# Editing a minibinder against a bacterial DNA repair methyltransferase

The target was a bacterial methylated-DNA--protein-cysteine methyltransferase, a protein that repairs alkylated DNA. Its binding site was broad and mostly helical, with nonpolar patches set among charged residues and loops.

Target sequence: MSAVQVSHQVWDRAWQMVETRKPAADMLFVYAVRTTGIYCRPSCPSRRPLRTSVEFFATSELAERAGYRACKRCAPGEAHPQAHMLTQACDYIERNIDTTIKLDKLGKIVGLSAFHTQRLFRRYLGISPRQYQQARRMEHFRKNLLTNDNVTTAMYESGFASSSRLYETANEHLGMTPTEYRRGGKDVVIRYTIVDSPLGKMLVAATDAGLCLVAFGSLETELEDELASRFPASDSRRDEANLGLMVKQILTQMTEHPVALELPLDVRATAFQRRVWKALRRIPRGQTRTYSQIAQEIGQPTAVRAVARACATNPVALVVPCHRVIGSDGALTGYRWGVERKKKLLELESVPAK

Starting binder, 94 residues in three helices: SKEEEDKDDAELIFEMFKEQFKVKYKRLKDEFDALPDSEENKKKKDKLLKKMKYAVDLYREHFEAYKNFKETGDPKYIKEMLKLVAKLLKIDYQ

Folding the sequences together gives this model.
């Protein structure tokens, strides 16, 4: 009686991690033994049961809800101190990225010897603390080069990189739709349907206030995962009856006789995103623009990378036609749902293929 | 094969993270909702709200790492996913 539905091969892999004493397993799951009624950490020193007696749970709380008791020897209901220690050590390295990190000092930070601190890193990350620092230094160096490429780009990245401002934006950061947040997080359900389209499966999701996601994918599970990643705190429910008109209007965009889309949106957008998406909606069917042309149209001609990012964050395929923006050399440089779908959309709109 | 093991690891990590997030977020939200909306509770509710926001950020980063692994096969994204599991588990220690 597992709380997680995954393939049988994945559960066999979980047991293999237990048998080979993979340290990461302690952070991922507990195992429960049907014959004893006890659940254990993967690292439990007790004799291991037969695989056929074992059931897996992502947390001790889920195992206890299923009626299992915590093993007294390994105490799996307690916090995961090694994961906490690893996070503390990594945070310290990050804050002190430009200094020489001594293992003794790092050990004092996490309450371990230098030897055990090194084992902690090797066990969970597969590299030493010094190797970790070197990788982080290289990433910081790469970011600094990108940040200093263009004064106008840096200015627009500062507008987006107000990460504390984005962090404090409650509706999107709480994993809710804008309407759900305005209603205090209560009783707003995202309704969605998945239909076939010329581009594969298409998911359309909406609240009472409007569309919040239009996405393409190959599998329904991939699309449901994307919806959940956008609104992980929201309740979503498959419901074809309430979305039929929206779906039909959106599907016409991939035919010879598209109707004008007058569909309300329930999406959060920065002022910059709104300017970009408004410009995208003005691109006539059968035409394209370059990212530079869009940047010029919105009065910010050097903001080419920021325009590309705004295109990449479009939550509503077709309704905001980000597929109509291409590179200056005609290259199909990217599309949130795959370059092959972008190519096919442009072919359907009678734009010459690249 | 190593490639098959990496695929199974990534799927397991993602599925476990989704369940861990649901438990953690519900606990934080239930605690937030249980506190009266008063000046006395304002600091505590703000701290809980910040933890909820952080958990959502972790979920989105985890999902993006999983997508990148599925597109590239590069095992560095599995290590990223594991790091994000550790961060989610830490939320209760602040």
């Amino acid at each position: 009686m597992s709380a997680v539905q995954v393939s049988h091969q994945v559960w066999d892999r979980a047991w293999q991690m237990v048998e080979t004493r993979k340290p990461a397993a302690d952070m991922l799951f507990v195992y429960a033994v049907r014959t004893t009624g006890i659940y254990c950490r993967p690292s439990c020193p007790s004799r291991r049961p037969l695989r056929t007696s074992v059931e897996f749970f992502a947390t001790s709380e889920l195992a206890e809800r299923a009626g299992y008791r915590a093993c007294k020897r390994c105490a799996p209901g307690e916090a995961h101190p090694q994961a906490h220690m690893l996070t503390q050590a990594c945070d310290y390295i990050e804050r002190n990225i430009d200094t020489t990190i001594k293992l003794d000092k790092l050990g004092k930070i996490v309450g371990l010897s230098a030897f055990h601190t090194q084992r902690l890193f090797r066990r969970y990350l597969g590299i030493s603390p010094r190797q970790y620092q070197q990788a982080r230094r290289m990433e910081h160096f790469r970011k600094n080069l990108l940040t200093n490429d263009n004064v106008t780009t840096a200015m627009y990245e500062s507008g987006f990189a107000s990460s504390s401002r984005l962090y404090e934006t409650a509706n999107e950061h709480l994993g809710m739709t804008p309407t759900e947040y305005r209603r205090g997080g209560k009783d707003v359900v995202i309704r969605y349907t998945i239909v076939d389209s010329p581009l594969g499966k298409m998911l359309v999701a909406a609240t009472d206030a409007g569309l919040c996601l239009v996405a393409f994918g190959s599998l329904e599970t991939e699309l449901e995962d994307e919806l959940a990643s956008r609104f992980p705190a929201s309740d979503s429910r498959r419901d074809e009856a309430n979305l039929g008109l929206m779906v039909k209007q959106i599907l016409t965009q991939m035919t010879e006789h598209p109707v004008a889309l007058e569909l309300p949106l329930d999406v959060r957008a920065t002022a910059f995103q709104r300017r970009v998406w408004k410009a995208l909606r003005r691109i006539p069917r059968g035409q394209t623009r370059t990212y530079s042309q869009i940047a010029q149209e919105i009065g910010q001609p050097t903001a080419v990378r920021a325009v590309a990012r705004a295109c990449a964050t479009n939550p509503v395929a077709l309704v905001v036609p980000c597929h109509r923006v291409i590179g200056s050399d005609g290259a199909l440089t990217g599309y949130r749902w795959g370059v092959e779908r972008k190519k096919k959309l442009l072919e359907l709109e009678s734009v010459p293929a690249k | 094969s190593k490639e098959e093991e990496d695929k199974d690891d990534a799927e397991l990590i993602f599925e476990m993270f989704k369940e861990q997030f649901k438990v953690k977020y519900k606990r934080l939200k239930d605690e937030f909702d249980a506190l009266p909306d008063s000046e006395e509770n304002k600091k505590k509710k703000d701290k809980l709200l910040k933890k909820m926001k952080y958990a959502v950020d972790l979920y989105r980063e985890h999902f993006e790492a999983y997508k990148n692994f599925k597109e590239t096969g590069d095992p560095k994204y599995i290590k990223e996913m594991l790091k994000l599991v550790a961060k989610l588990l830490k939320i209760d220690y602040q």

Binding was never measured, and all structures and effects described here came from computational prediction. Each candidate was compared with the baseline, meaning the best design up to that point.

## Lys53→Ile

Lys53→Ile, in binder helix 2, was predicted to diminish binding. Lysine had rested against target His173 and Leu174; isoleucine also reached Thr152, Met155, Thr169 and Ala170. However, the binder shifted, and its Tyr25 lost a hydrogen bond to the backbone of target Leu174. The added packing may not have repaid that displacement.

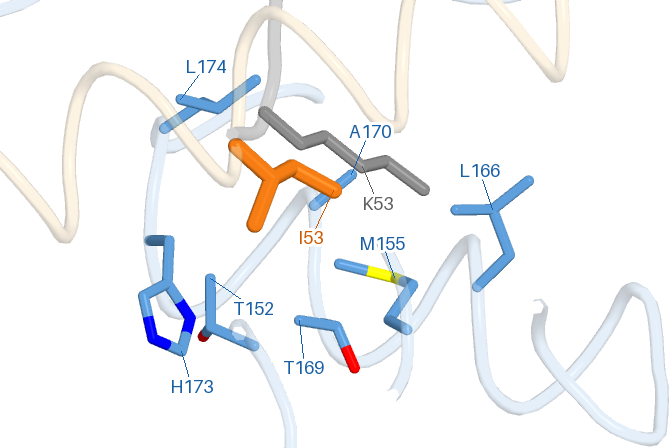
Lys53→Ile, with the old side chain gray, the new one orange, and target residues including Met155, His173 and Leu174 blue. These views use one predicted model apiece and draw its polar contacts as dashes; the discussion ignores those that don't recur across predictions.

## Leu82→Met

Computed binding held about steady with Leu82→Met in helix 3, and the edit was set aside. Methionine preserved leucine's contacts with target Ala24 and Leu28 and added Met27, while binder helix 1 lost touch with target Val4. A flexible nonpolar side chain of similar size apparently served equally well.

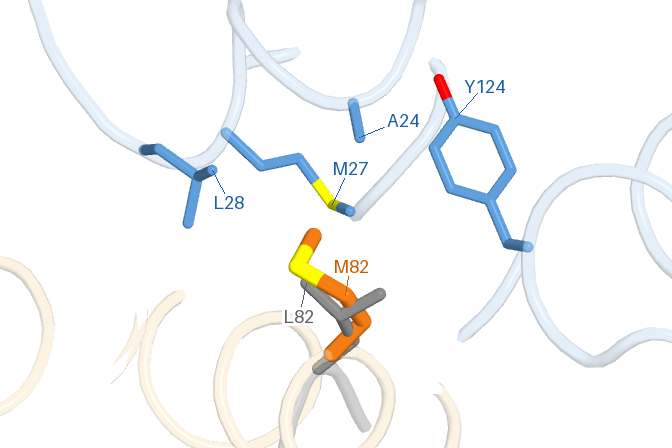
Leu82→Met beside target Ala24, Met27, Leu28 and Tyr124.

## Val56→Leu

The calculation was essentially indifferent to Val56→Leu in helix 2, so valine stayed. Valine had touched target Leu174, Gly175 and Pro232, whereas leucine, in a shifted pose, retained only Pro232. Binder Tyr25 and Arg60 also lost hydrogen bonds to the target backbone. The contacts did not explain why these losses were tolerated.

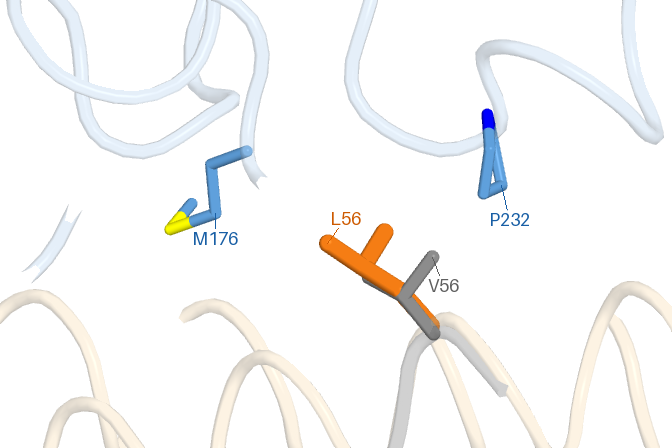
Val56→Leu near target Met176 and Pro232, with the old binder superimposed on the new pose.

## Leu12→Lys

With Leu12→Lys in helix 1, the modelled interface deteriorated sharply. Leucine had lain against target Val10 and Ala14, but this candidate could not be placed reliably, leaving its contacts unknown. A plausible cause was the cost of stripping water from a charged group to set it against a nonpolar patch.

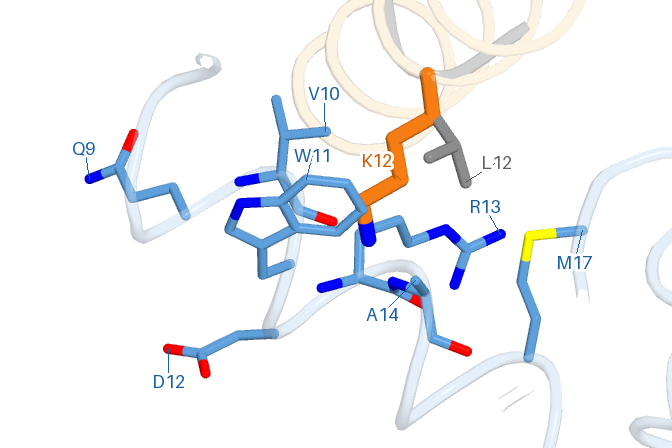
Leu12→Lys overlaid on the earlier design's pose, near target Val10, Arg13, Ala14 and Met17.

## Leu82→Ala

Computed binding went down when Leu82→Ala shortened this helix 3 side chain. Alanine gave up leucine's packing against target Ala24 and Leu28 and merely grazed Met27. Together with the tolerated methionine, this suggested that the position needed enough nonpolar bulk to span the gap.

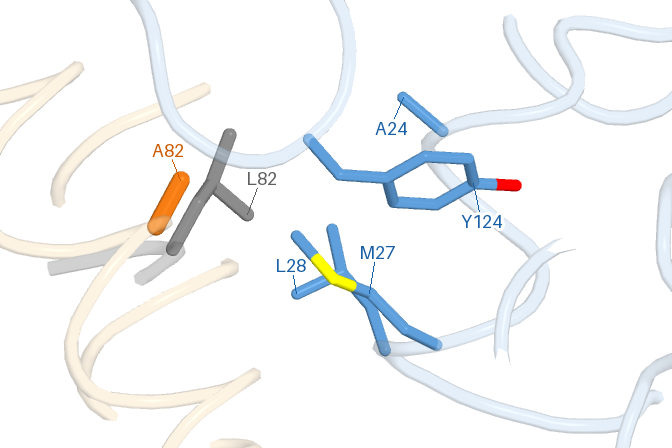
Leu82→Ala with target Ala24, Met27, Leu28 and Tyr124.

## Ala86→Ile

Ala86→Ile, in helix 3, left predicted binding much the same and was not retained. Alanine had only brushed target Met27 and Thr87; isoleucine settled against both, plus Leu86 and Leu125. Possibly offsetting this, binder Lys87 approached the similarly charged target Arg136, and helix 1 lost contact with target Val4.

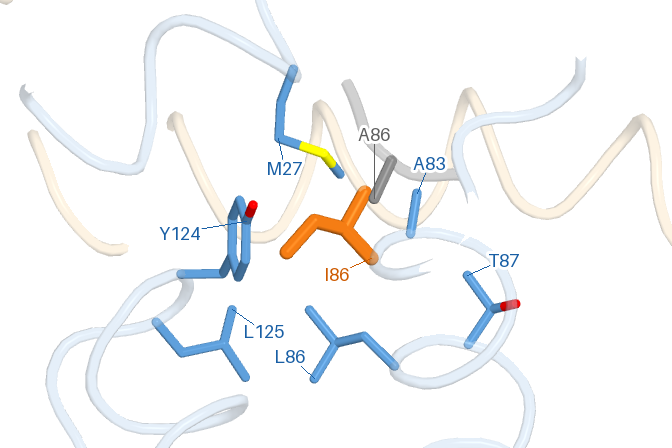
Ala86→Ile among target Met27, Leu86, Thr87 and Leu125.

## Lys76→Tyr

Lys76→Tyr, in helix 3, was predicted to boost binding, and this candidate became the baseline. Lysine had found no lasting partner. Tyrosine packed against target Ala135, Arg136 and Glu139 and hydrogen-bonded to Arg136, while neighbouring binder Tyr77 gained a hydrogen bond to target Glu139. A rigid ring with a polar tip probably suited this surface, where charged side chains also offer nonpolar stems to lean on.

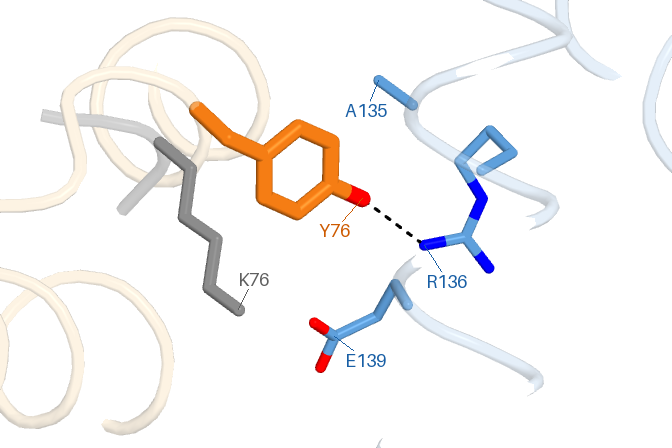
Lys76→Tyr alongside target Ala135, Arg136 and Glu139.

## Met52→Val

On the Tyr76 baseline, Met52→Val in helix 2 made no appreciable difference to computed binding and was dropped. Methionine had skimmed target Leu174, and valine had no consistent contact. Binder Arg60 lost its hydrogen bond to the backbone of target Ser229 and neared target Arg268. Methionine's marginal contact seemed to have contributed little.

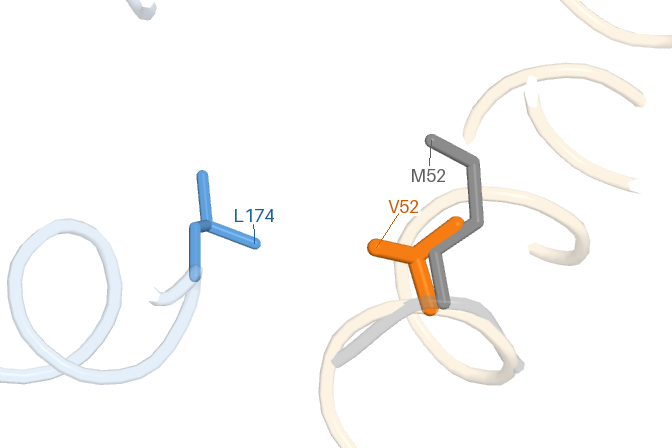
Met52→Val near target Leu174.

## Lys79→Ala

The calculation favored Lys79→Ala in helix 3, which joined Tyr76 in the baseline. Lysine had hydrogen-bonded to the backbone of target Leu125 and leaned on Ile127. Alanine lost that bond but packed against both residues. Binder Tyr76 additionally reached target Tyr132, and binder Leu82 reached target Leu125. The smaller, uncharged side chain may have let the helix sit more snugly on this hydrophobic patch.

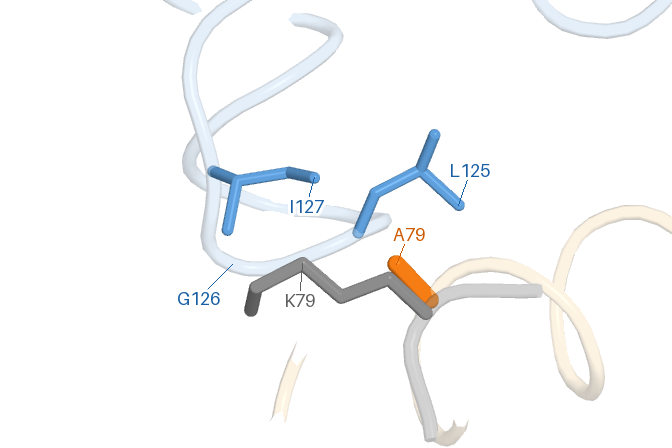
Lys79→Ala beside target Leu125, Gly126 and Ile127.

## Ala86→Gly

Ala86→Gly, further along helix 3, was disfavored by the calculation. In this baseline alanine rested on target Ala83, whereas glycine made only glancing contact with Met27, Ala83 and Thr87. Glycine removes the methyl group and tends to loosen helices. Either effect could have mattered, and both fit the earlier tolerance of isoleucine.

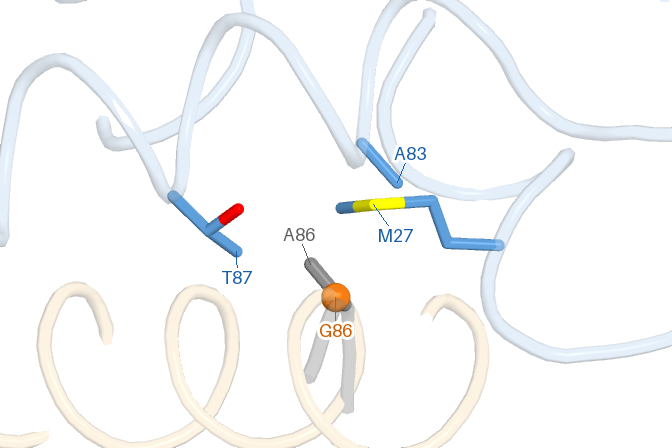
Ala86→Gly with target Met27, Ala83 and Thr87.

## Val85→Thr

Predicted binding scarcely moved with Val85→Thr in helix 3, and the baseline kept valine. Valine had contacted target Met27 and Leu28, while threonine held only Met27. Threonine has nearly the same branched shape, which may explain why its polar hydroxyl was tolerated.

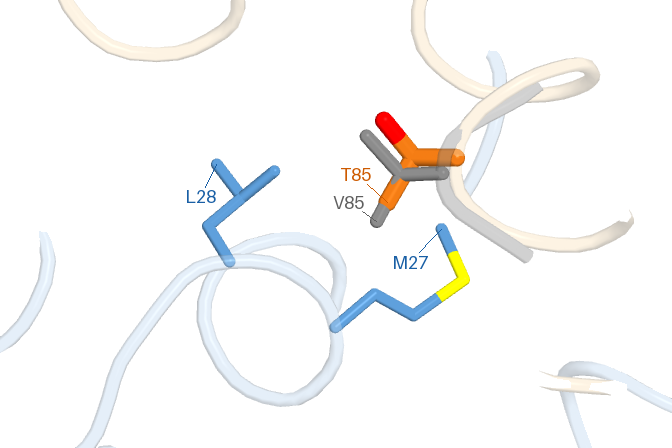
Val85→Thr next to target Met27 and Leu28.

## Val85→Trp

At the same position, Val85→Trp sent computed binding steeply down. Like valine, tryptophan touched target Met27 and Leu28, and it added a hydrogen bond to the Met27 backbone. But binder Gln20 lost its hydrogen bonds to the backbone of both residues, and binder Asp9 lost contact with target Met17. The large ring probably crowded out Gln20, which compact valine and threonine had left undisturbed.

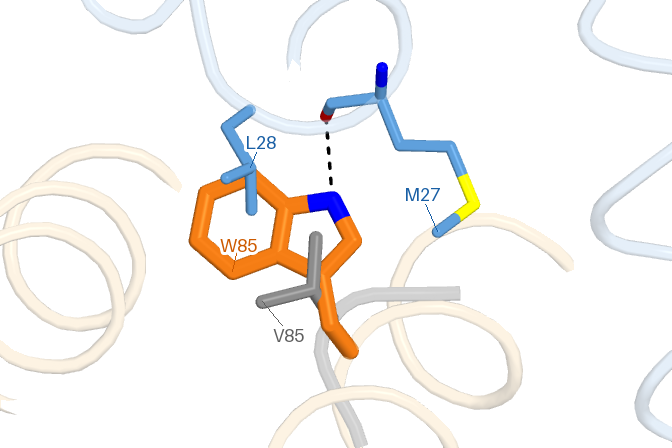
Val85→Trp next to target Met27 and Leu28.

## Lys90→Gln

The modelled interface improved with Lys90→Gln, near the end of helix 3, and the edit was kept. Lysine had formed a salt bridge with target Asp91 in the starting design, but in this baseline it only grazed His84 and Thr87. Glutamine packed against target Ala83 and His84 and hydrogen-bonded to the histidine; elsewhere, binder Phe32 gained contact with target Tyr167. The shorter, neutral amide was likely a better match for the histidine ring.

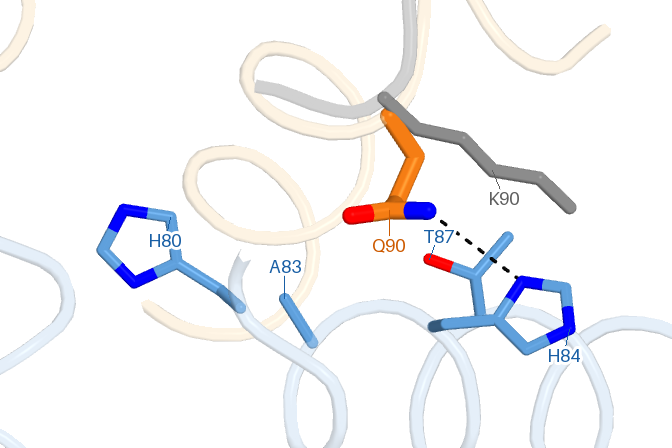
Lys90→Gln among target His80, Ala83, His84 and Thr87.

## The resulting design

The best design overall combined Lys76→Tyr, Lys79→Ala and Lys90→Gln. The calculation favored it over the start by a wide margin and predicted its interface with confidence.

Final sequence: SKEEEDKDDAELIFEMFKEQFKVKYKRLKDEFDALPDSEENKKKKDKLLKKMKYAVDLYREHFEAYKNFKETGDPYYIAEMLKLVAKLLQIDYQ

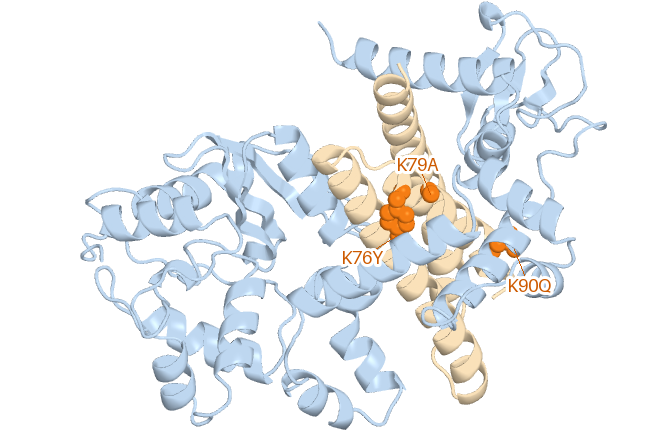
The whole final complex, with the target pale blue, the binder pale orange, and binder side chains Tyr76, Ala79 and Gln90 as orange spheres.

## What this target wants from a binder

The predictions favored nonpolar side chains on the target's nonpolar patches: binder Leu12 against target Val10 and Ala14, and leucine or methionine at binder position 82 against target Ala24 and Leu28. Binder Gln20, Tyr25 and Arg60 supplied hydrogen bonds to the target backbone, although none was edited to test its importance.

Along binder helix 3, the calculation preferred tyrosine at 76 beside target Arg136, a small nonpolar residue at 79 against target Leu125 and Ile127, and a neutral amide at 90 facing target His84. Binder position 85 accepted compact valine or threonine, and 86 accepted alanine or isoleucine.

The predictions argued most strongly against lysine at binder position 12 and tryptophan at 85, and also against isoleucine at 53, alanine at 82 and glycine at 86. Extra contacts at an edited position did not reliably raise computed binding, probably because they sometimes came at the expense of interactions elsewhere.